Interviewer: The target is a nitroreductase-family deazaflavin-dependent oxidoreductase from Microbacteriaceae, possibly just one domain: MLNPLTLRAARSGRGPFSLVEHVGRKSSRTFEAPLILAEVPDGFVAELTYGDRVNWYRNLVAGGGRVFHRGEWYRVVAVEPYGVEEGLRAFGAHASWVLRVLRRREFRLLRVAGP

The binder is a nanobody, numbered sequentially: QVQLVESGGGLVQPGGSLRLSCAASGSDFDENIMGWYRQAPGKQRELVAHIFINGNAYYADSVKGRFTISRDNAKNTVYLQMNSLKPEDTAVYYCNENKGLGYFSSSDYGGGGSSWGQGTQVTVSS

The two are predicted to dock like this:
Amino acid sequence: MLNPLTLRAARSGRGPFSLVEHVGRKSSRTFEAPLILAEVPDGFVAELTYGDRVNWYRNLVAGGGRVFHRGEWYRVVAVEPYGVEEGLRAFGAHASWVLRVLRRREFRLLRVAGP
Amino acid sequence: QVQLVESGGGLVQPGGSLRLSCAASGSDFDENIMGWYRQAPGKQRELVAHIFINGNAYYADSVKGRFTISRDNAKNTVYLQMNSLKPEDTAVYYCNENKGLGYFSSSDYGGGGSSWGQGTQVTVSS
């Protein structure tokens, strides 16, 4: 999905990228997907640019996983639908405007528990 | 159209046990995350337990070790075994199904991709 530079940036714990750790449905191997997530009180909001059929999301829904954000790991305890207006607000004014222009409407809450 | 029907609630003494069931119809049950939530009078609805598609389960700290969530995909049913019940477990318990996969539109926001049962009352009192 993203190039090696975004993966390296996400692993540093700095910048806008987070990591979603997920376990393969078939392989049982652990994978990491770099994503831009919005922090909210109950966890993290993801926008599903390519829909809900991408592997990181399907793996997360199948068995859970973790989020690495700003140097800390959080265990994903639930995956829930998230409202469009709430999702757009969570990503901030500039990103919200871009997402509206691109007609992005697929948001999910990754509900977490602490480390 | 998804329907969730909870059963198994009731009045029980402290230390007792109950088993809640939630039968789902009209859904792709095997592709959805199932959960139990509860709401006590005057409180917000809170997560009790979630079970992922592969059977991994997560529990609120207040119920860990006492409650067990399980699912039977052949019967489209999720269960909550509640042991060592305490008065503070008194609440209406709601079954929840979240579309993990599959289609939902922007009109499904807030509740369209998430389904709730009507709830079953659990009362723990002497």
């Amino acid at each position: 999905m993203l190039n090696p530079l975004t993966l390296r940036a996400a692993r540093s714990g700095r910048g806008p990228f987070s990591l979603v750790e997920h376990v393969g449905r078939k392989s049982s191997r652990t994978f990491e997907a770099p994503l831009i997530l919005a922090e909210v009180p109950d966890g993290f909001v993801a926008e599903l640019t390519y829909g809900d059929r991408v592997n990181w999301y399907r793996n997360l829904v199948a068995g859970g996983g973790r989020v690495f954000h700003r140097g800390e790991w959080y265990r994903v305890v639930a995956v829930e639908p998230y409202g469009v207006e709430e999702g757009l607000r969570a990503f901030g004014a500039h990103a919200s405007w871009v997402l509206r222009v691109l007609r992005r409407r697929e948001f999910r809450l990754l509900r977490v528990a602490g480390p | 159209q998804v329907q969730l029907v909870e059963s198994g609630g009731g009045l029980v003494q402290p230390g007792g046990s109950l088993r809640l069931s939630c039968a789902a119809s009209g859904s792709d049950f095997d592709e959805n995350i199932m959960g139990w939530y509860r709401q006590a009078p005057g409180k917000q609805r809170e997560l009790v337990a979630h079970i992922f598609i592969n059977g991994n389960a997560y529990y609120a700290d207040s119920v860990k070790g006492r409650f067990t969530i399980s699912r039977d995909n052949a019967k489209n049913t999720v269960y909550l075994q509640m042991n060592s019940l305490k008065p503070e477990d008194t609440a209406v318990y709601y079954c929840n199904e979240n579309k993990g996969l599959g289609y939902f539109s922007s009109s499904d926001y807030g509740g369209g991709g998430s389904s709730w049962g009507q709830g079953t009352q659990v009362t723990v009192s002497s």

How does it sit?

Designer: Every structure here is modeled, so every effect on binding is a prediction. The binder's CDR2 lies against target V61–G64 and V77, its framework Y37 hydrogen-bonds to target E80, and its CDR3 reaches target Y57, P81 and R108.

Interviewer: Binder N56 hydrogen-bonds to the target's G63 backbone, and Y58 rests on target V77. Which way does N56L/Y58I push binding?

Designer: Downward, in the prediction, with no reliable placement. Leucine cannot make that side-chain bond, though losing the ring may also matter.

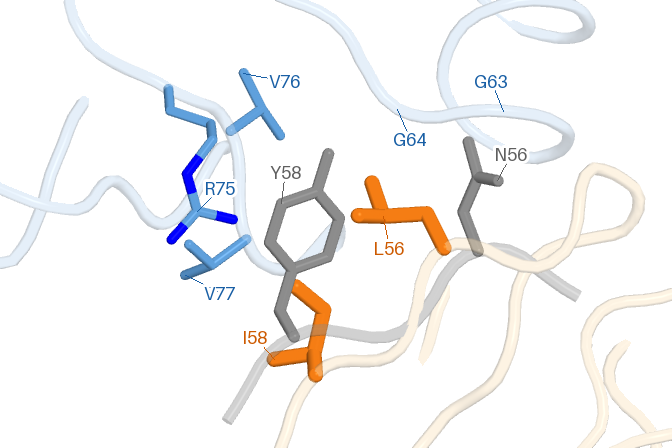
N56L/Y58I near target G63 and V77, with old side chains gray, new ones orange and target residues blue. The close-ups each come from a single predicted structure, whose polar contacts are dashed; the discussion ignores those that don't recur across predictions.

Interviewer: Binder F52 covers target G63, G64 and V77, while F104 meets target P81 and R108. Is F52M/F104Y an improvement or a liability?

Designer: A predicted liability, leaving the pose uncertain. Glycines expose backbone, which a flat ring may cover better than flexible methionine.

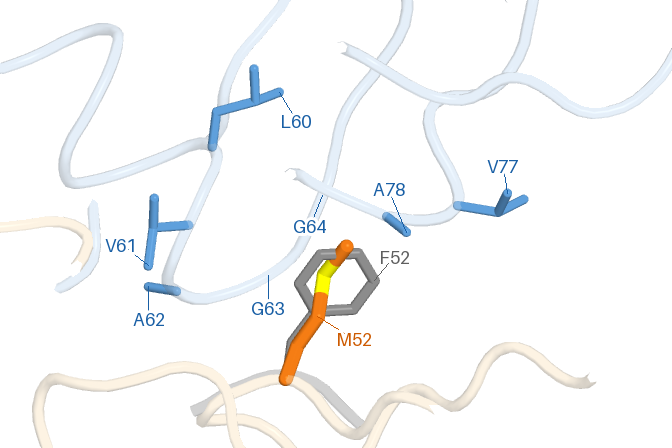
F52M near target G63, G64 and V77.

Interviewer: E31D/F52H changes that ring and binder E31, which has no lasting contact. Does it bind more tightly than the start?

Designer: No, modeled binding is weaker, and the pose is unresolved. Histidine may be too polar for this patch.

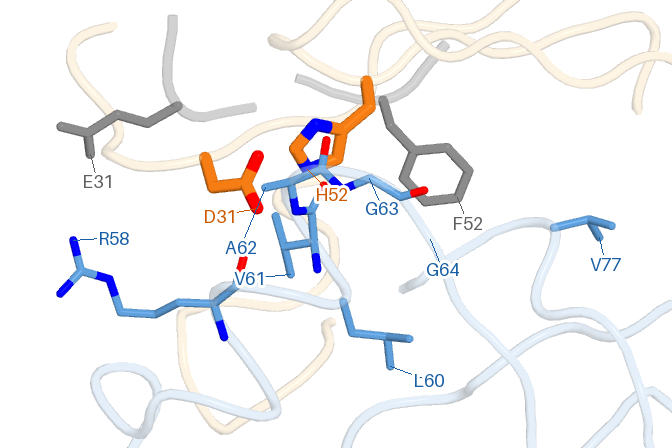
E31D/F52H near target V61–G64 and V77.

Interviewer: Binder A57 makes no stable contact, K99 grazes target Y57, and F104 lies on target P81 and R108. Where does A57T/K99R/F104Y take binding?

Designer: Down, by prediction. Without a dependable pose, contacts cannot explain why.

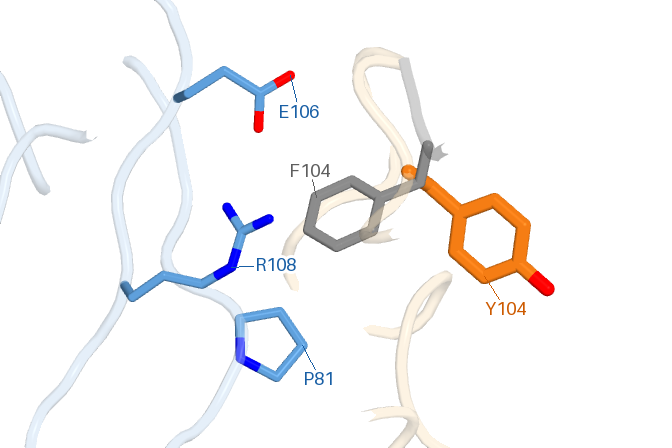
F104Y near target P81, E106 and R108.

Interviewer: Binder I33 touches target V61 and V79, and Y58 covers target V77. Does I33V/Y58E help or hurt?

Designer: It is expected to hurt, and no clear pose emerges. Placing a charge beside valine may be the cost.

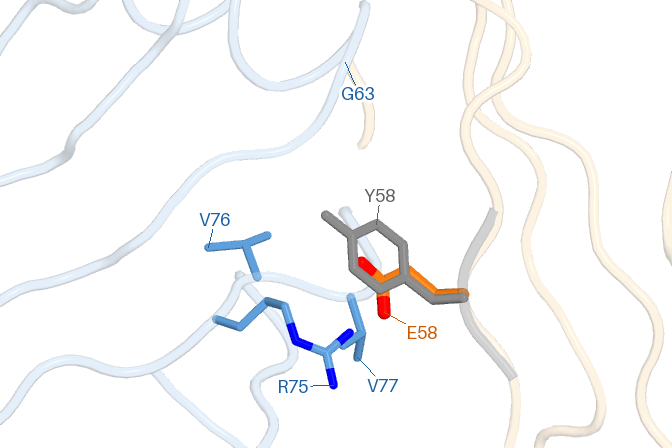
Y58E near target R75 and V77.

Interviewer: Binder K99 brushes target Y57, and G100 bonds to it through the backbone. Does K99R/G100M bind more tightly?

Designer: Yes, much more tightly in the model, making it the best design so far. M100 keeps the bond and nestles against target V61, V79, E80 and P81, while binder N98 gains a bond to the target's V79 backbone. R99 holds no contact, so methionine filling a largely hydrophobic space is the likelier cause.

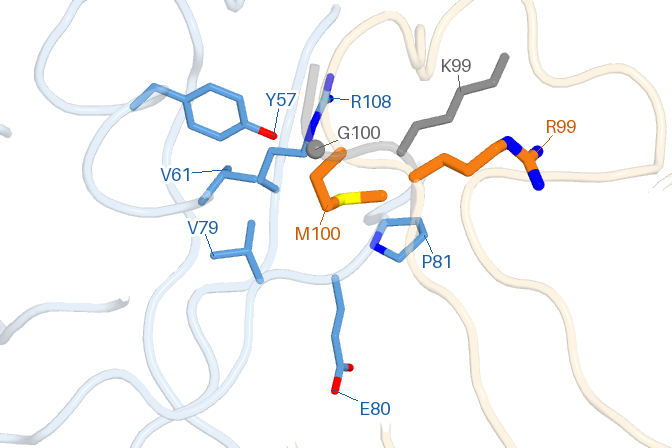
K99R/G100M near target Y57, V61, V79 and P81.

Interviewer: Now binder F104 touches target E106, G112 has no regular partner, and S114 meets target P81. Which way does F104Y/G112D/S114P move binding?

Designer: Sharply downward in the prediction, with no trustworthy pose. Aspartate may deny the loop a shape that glycine allows.

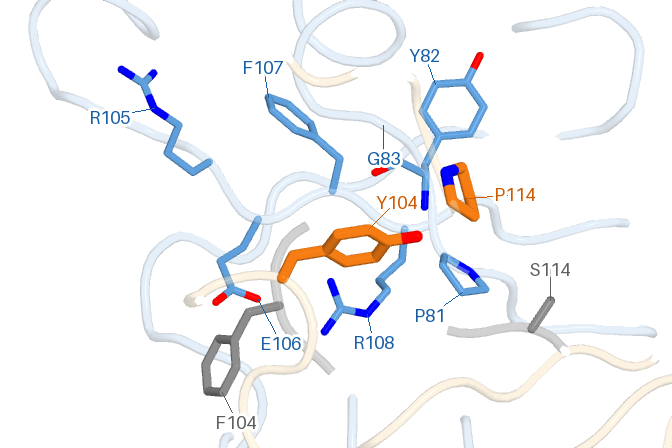
F104Y/S114P near target P81, E106 and R108.

Interviewer: Binder F52 spans target A62–G64, V77 and A78, and L101 contacts target Y57 and V61. Is F52M/L101I a gain or a liability?

Designer: A large predicted liability, with the placement in doubt. Both keep hydrophobic character, so shape may matter.

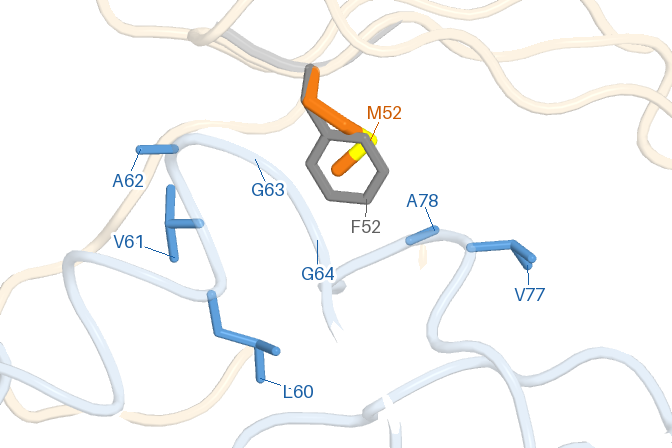
F52M near target A62–G64, V77 and A78.

Interviewer: Binder I33 sits on target V61 and V79, D108 has no steady partner, and S114 touches target P81. Does I33A/D108S/S114P bind more tightly?

Designer: Yes, as modeled, and it becomes the best design so far. A33 only skims target V61, S108 stays free, and P114 lies on target P81. The pose shifts: binder E31 forms a salt bridge with target R53, and framework Y37 and L47 settle against target E80 and R111, while binder N56, N98 and M100 lose earlier hydrogen bonds. The smaller alanine may permit this reseating, though no mutation is isolated.

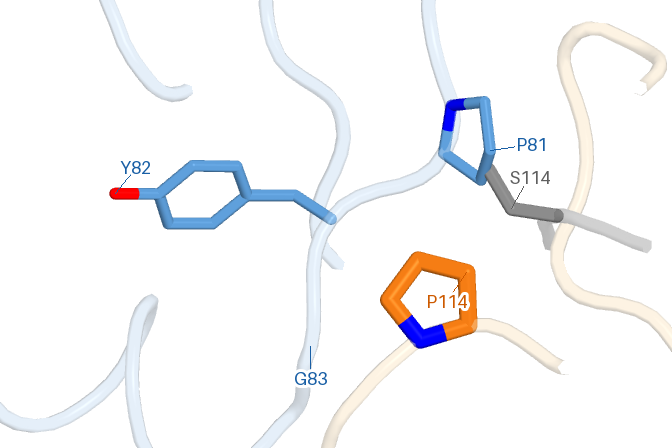
S114P near target P81, Y82 and G83.

Interviewer: Binder N32 grazes target V61, and F52 covers target V61–G64, V77 and A78. Where does N32Y/F52I send binding?

Designer: Far down, by prediction, and the pose is unsettled. Branched isoleucine may cover the patch poorly, or tyrosine may crowd it.

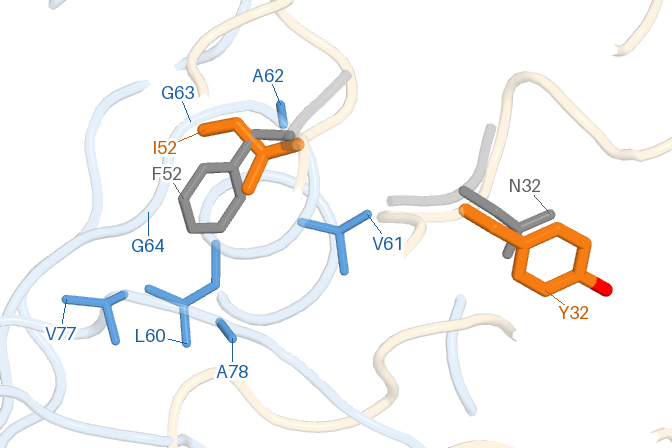
N32Y/F52I near target V61–G64 and V77.

Interviewer: F52T/Y58E replaces both binder rings lying on target V77. Does it help or hurt?

Designer: It is predicted to hurt badly, with no credible pose. Polar replacements probably leave that hydrophobic surface poorly buried.

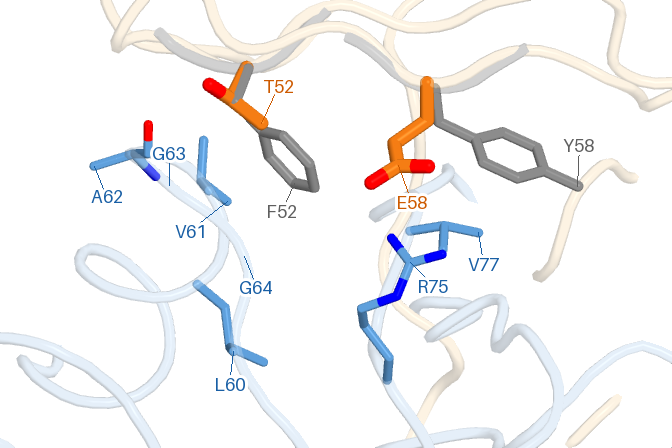
F52T/Y58E near target G63, G64 and V77.

Interviewer: Binder A33 skims target V61. N98 hydrogen-bonds to target Y57, bonds through its backbone to target R108, and touches target V61 and V79. Does A33I/N98I bind more tightly?

Designer: No, computed binding is far weaker. I33 regains target V61 and V79, while I98 moves to target E80 and P81 without those bonds. The pose shifts, losing the salt bridge and the recent framework packing. The stronger arrangement seems to need a small residue at 33, a polar one at 98, or both.

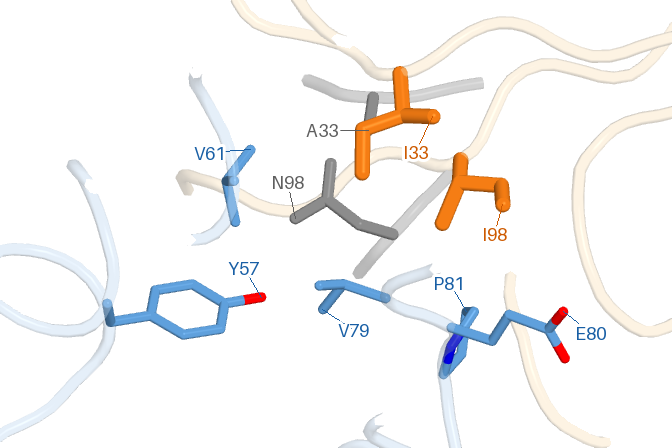
A33I/N98I near target Y57, V61 and V79–P81.

Interviewer: Binder M100 now touches target V84, and F104 has no lasting contact. In which direction does M100G/F104Y push binding?

Designer: Upward, in the prediction, so this is the best design so far. G100 just brushes target P81, and Y104 stays unengaged, so contacts don't explain the gain. Methionine may have become dispensable once the pose shifted.

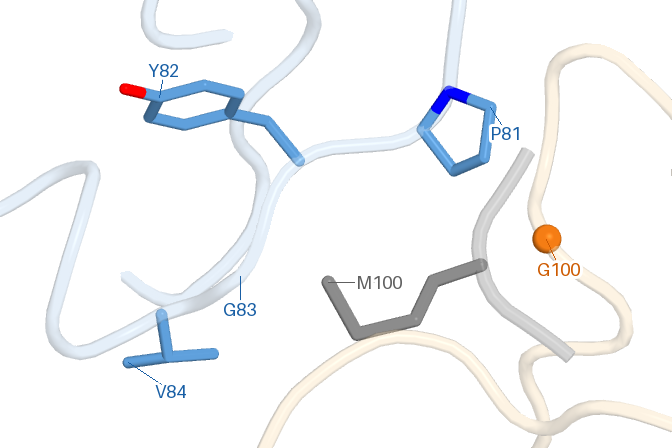
M100G near target P81 and V84.

Interviewer: Binder I53 contacts target V61 and A62, including backbone-to-backbone bonds. R99 grazes target D52, P81 and R108, and G113 grazes target G83 and V84. Is I53L/R99M/G113Y an improvement or a liability?

Designer: A modeled liability. L53 keeps the same contacts, M99 meets target D52, and Y113 meets target G83. Losing positive charge near aspartate, or glycine's flexibility, could be responsible.

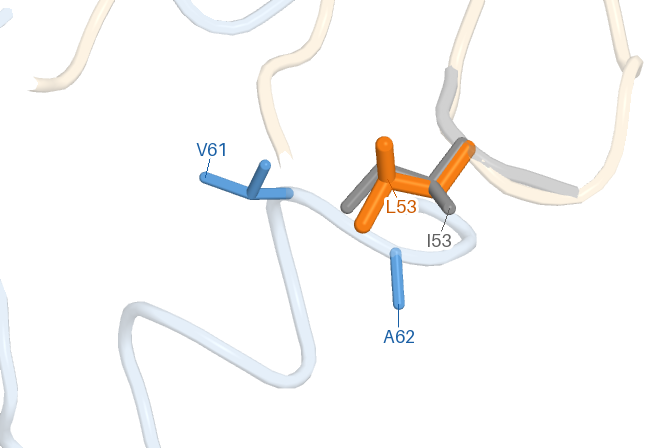
I53L near target V61 and A62.

Interviewer: Binder H50 lies on target A78 and hydrogen-bonds to the target's V79 backbone. G112 pairs backbones with target V84. Does H50L/G112F bind more tightly?

Designer: No, predicted binding is much weaker, and the pose is unreliable. Leucine cannot supply histidine's bond, and phenylalanine may obstruct the close backbone approach.

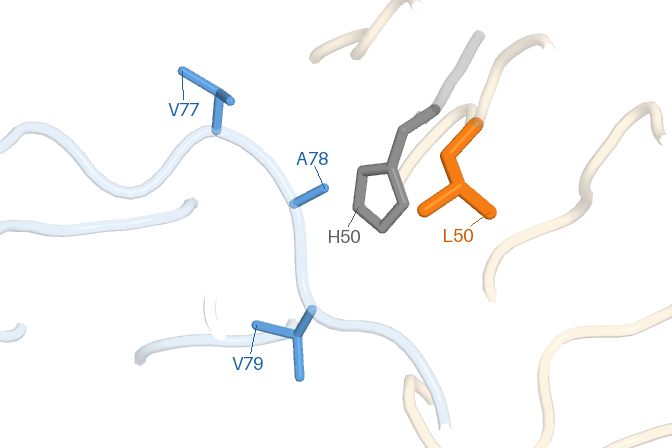
H50L near target V77, A78 and V79.

Interviewer: Binder F52 still covers target V61–G64, V77 and A78, with I53 against target V61 and A62. Which way does F52L/I53K move binding?

Designer: Steeply downward in the model, with no convincing placement. Leucine lacks the flat face, and lysine brings charge to a nonpolar contact.

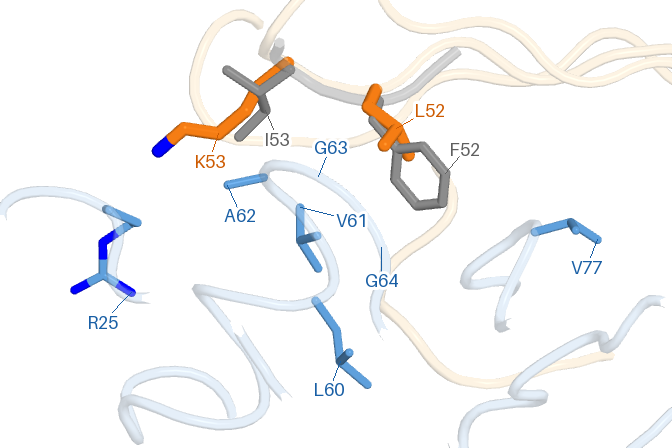
F52L/I53K near target V61–G64 and V77.

Interviewer: Which design is best overall?

Designer: The one carrying I33A/K99R/F104Y/D108S/S114P, with position 100 back to glycine. It is predicted to bind far better than the start, with a confident interface: QVQLVESGGGLVQPGGSLRLSCAASGSDFDENAMGWYRQAPGKQRELVAHIFINGNAYYADSVKGRFTISRDNAKNTVYLQMNSLKPEDTAVYYCNENRGLGYYSSSSYGGGGPSWGQGTQVTVSS

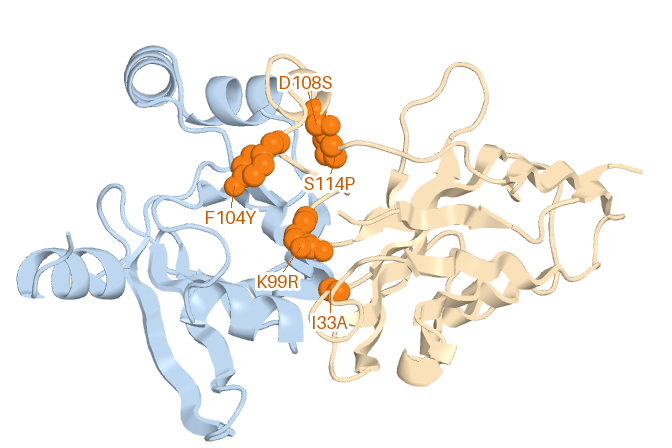
The final complex, target pale blue and binder pale orange, with side chains that differ from the start as orange spheres.

Interviewer: What does this target want from a binder?

Designer: The predictions favor binder F52's flat ring over target V61–G64, V77 and A78, with Y58 alongside and the backbones of I53 and N54 bonded to the target around A62. They favor hydrogen-bonding side chains at binder H50, N98 and Y37, facing target V79, Y57 and E80, with L47 against target E80 and R111. They also favor a small residue at binder 33, glycine at 112 beside target V84, and proline at 114 on target P81.

They disfavor replacing F52 or Y58, adding charge against the hydrophobic patch, and making H50 or N98 nonpolar. Every design combines mutations, so each preference remains an inference.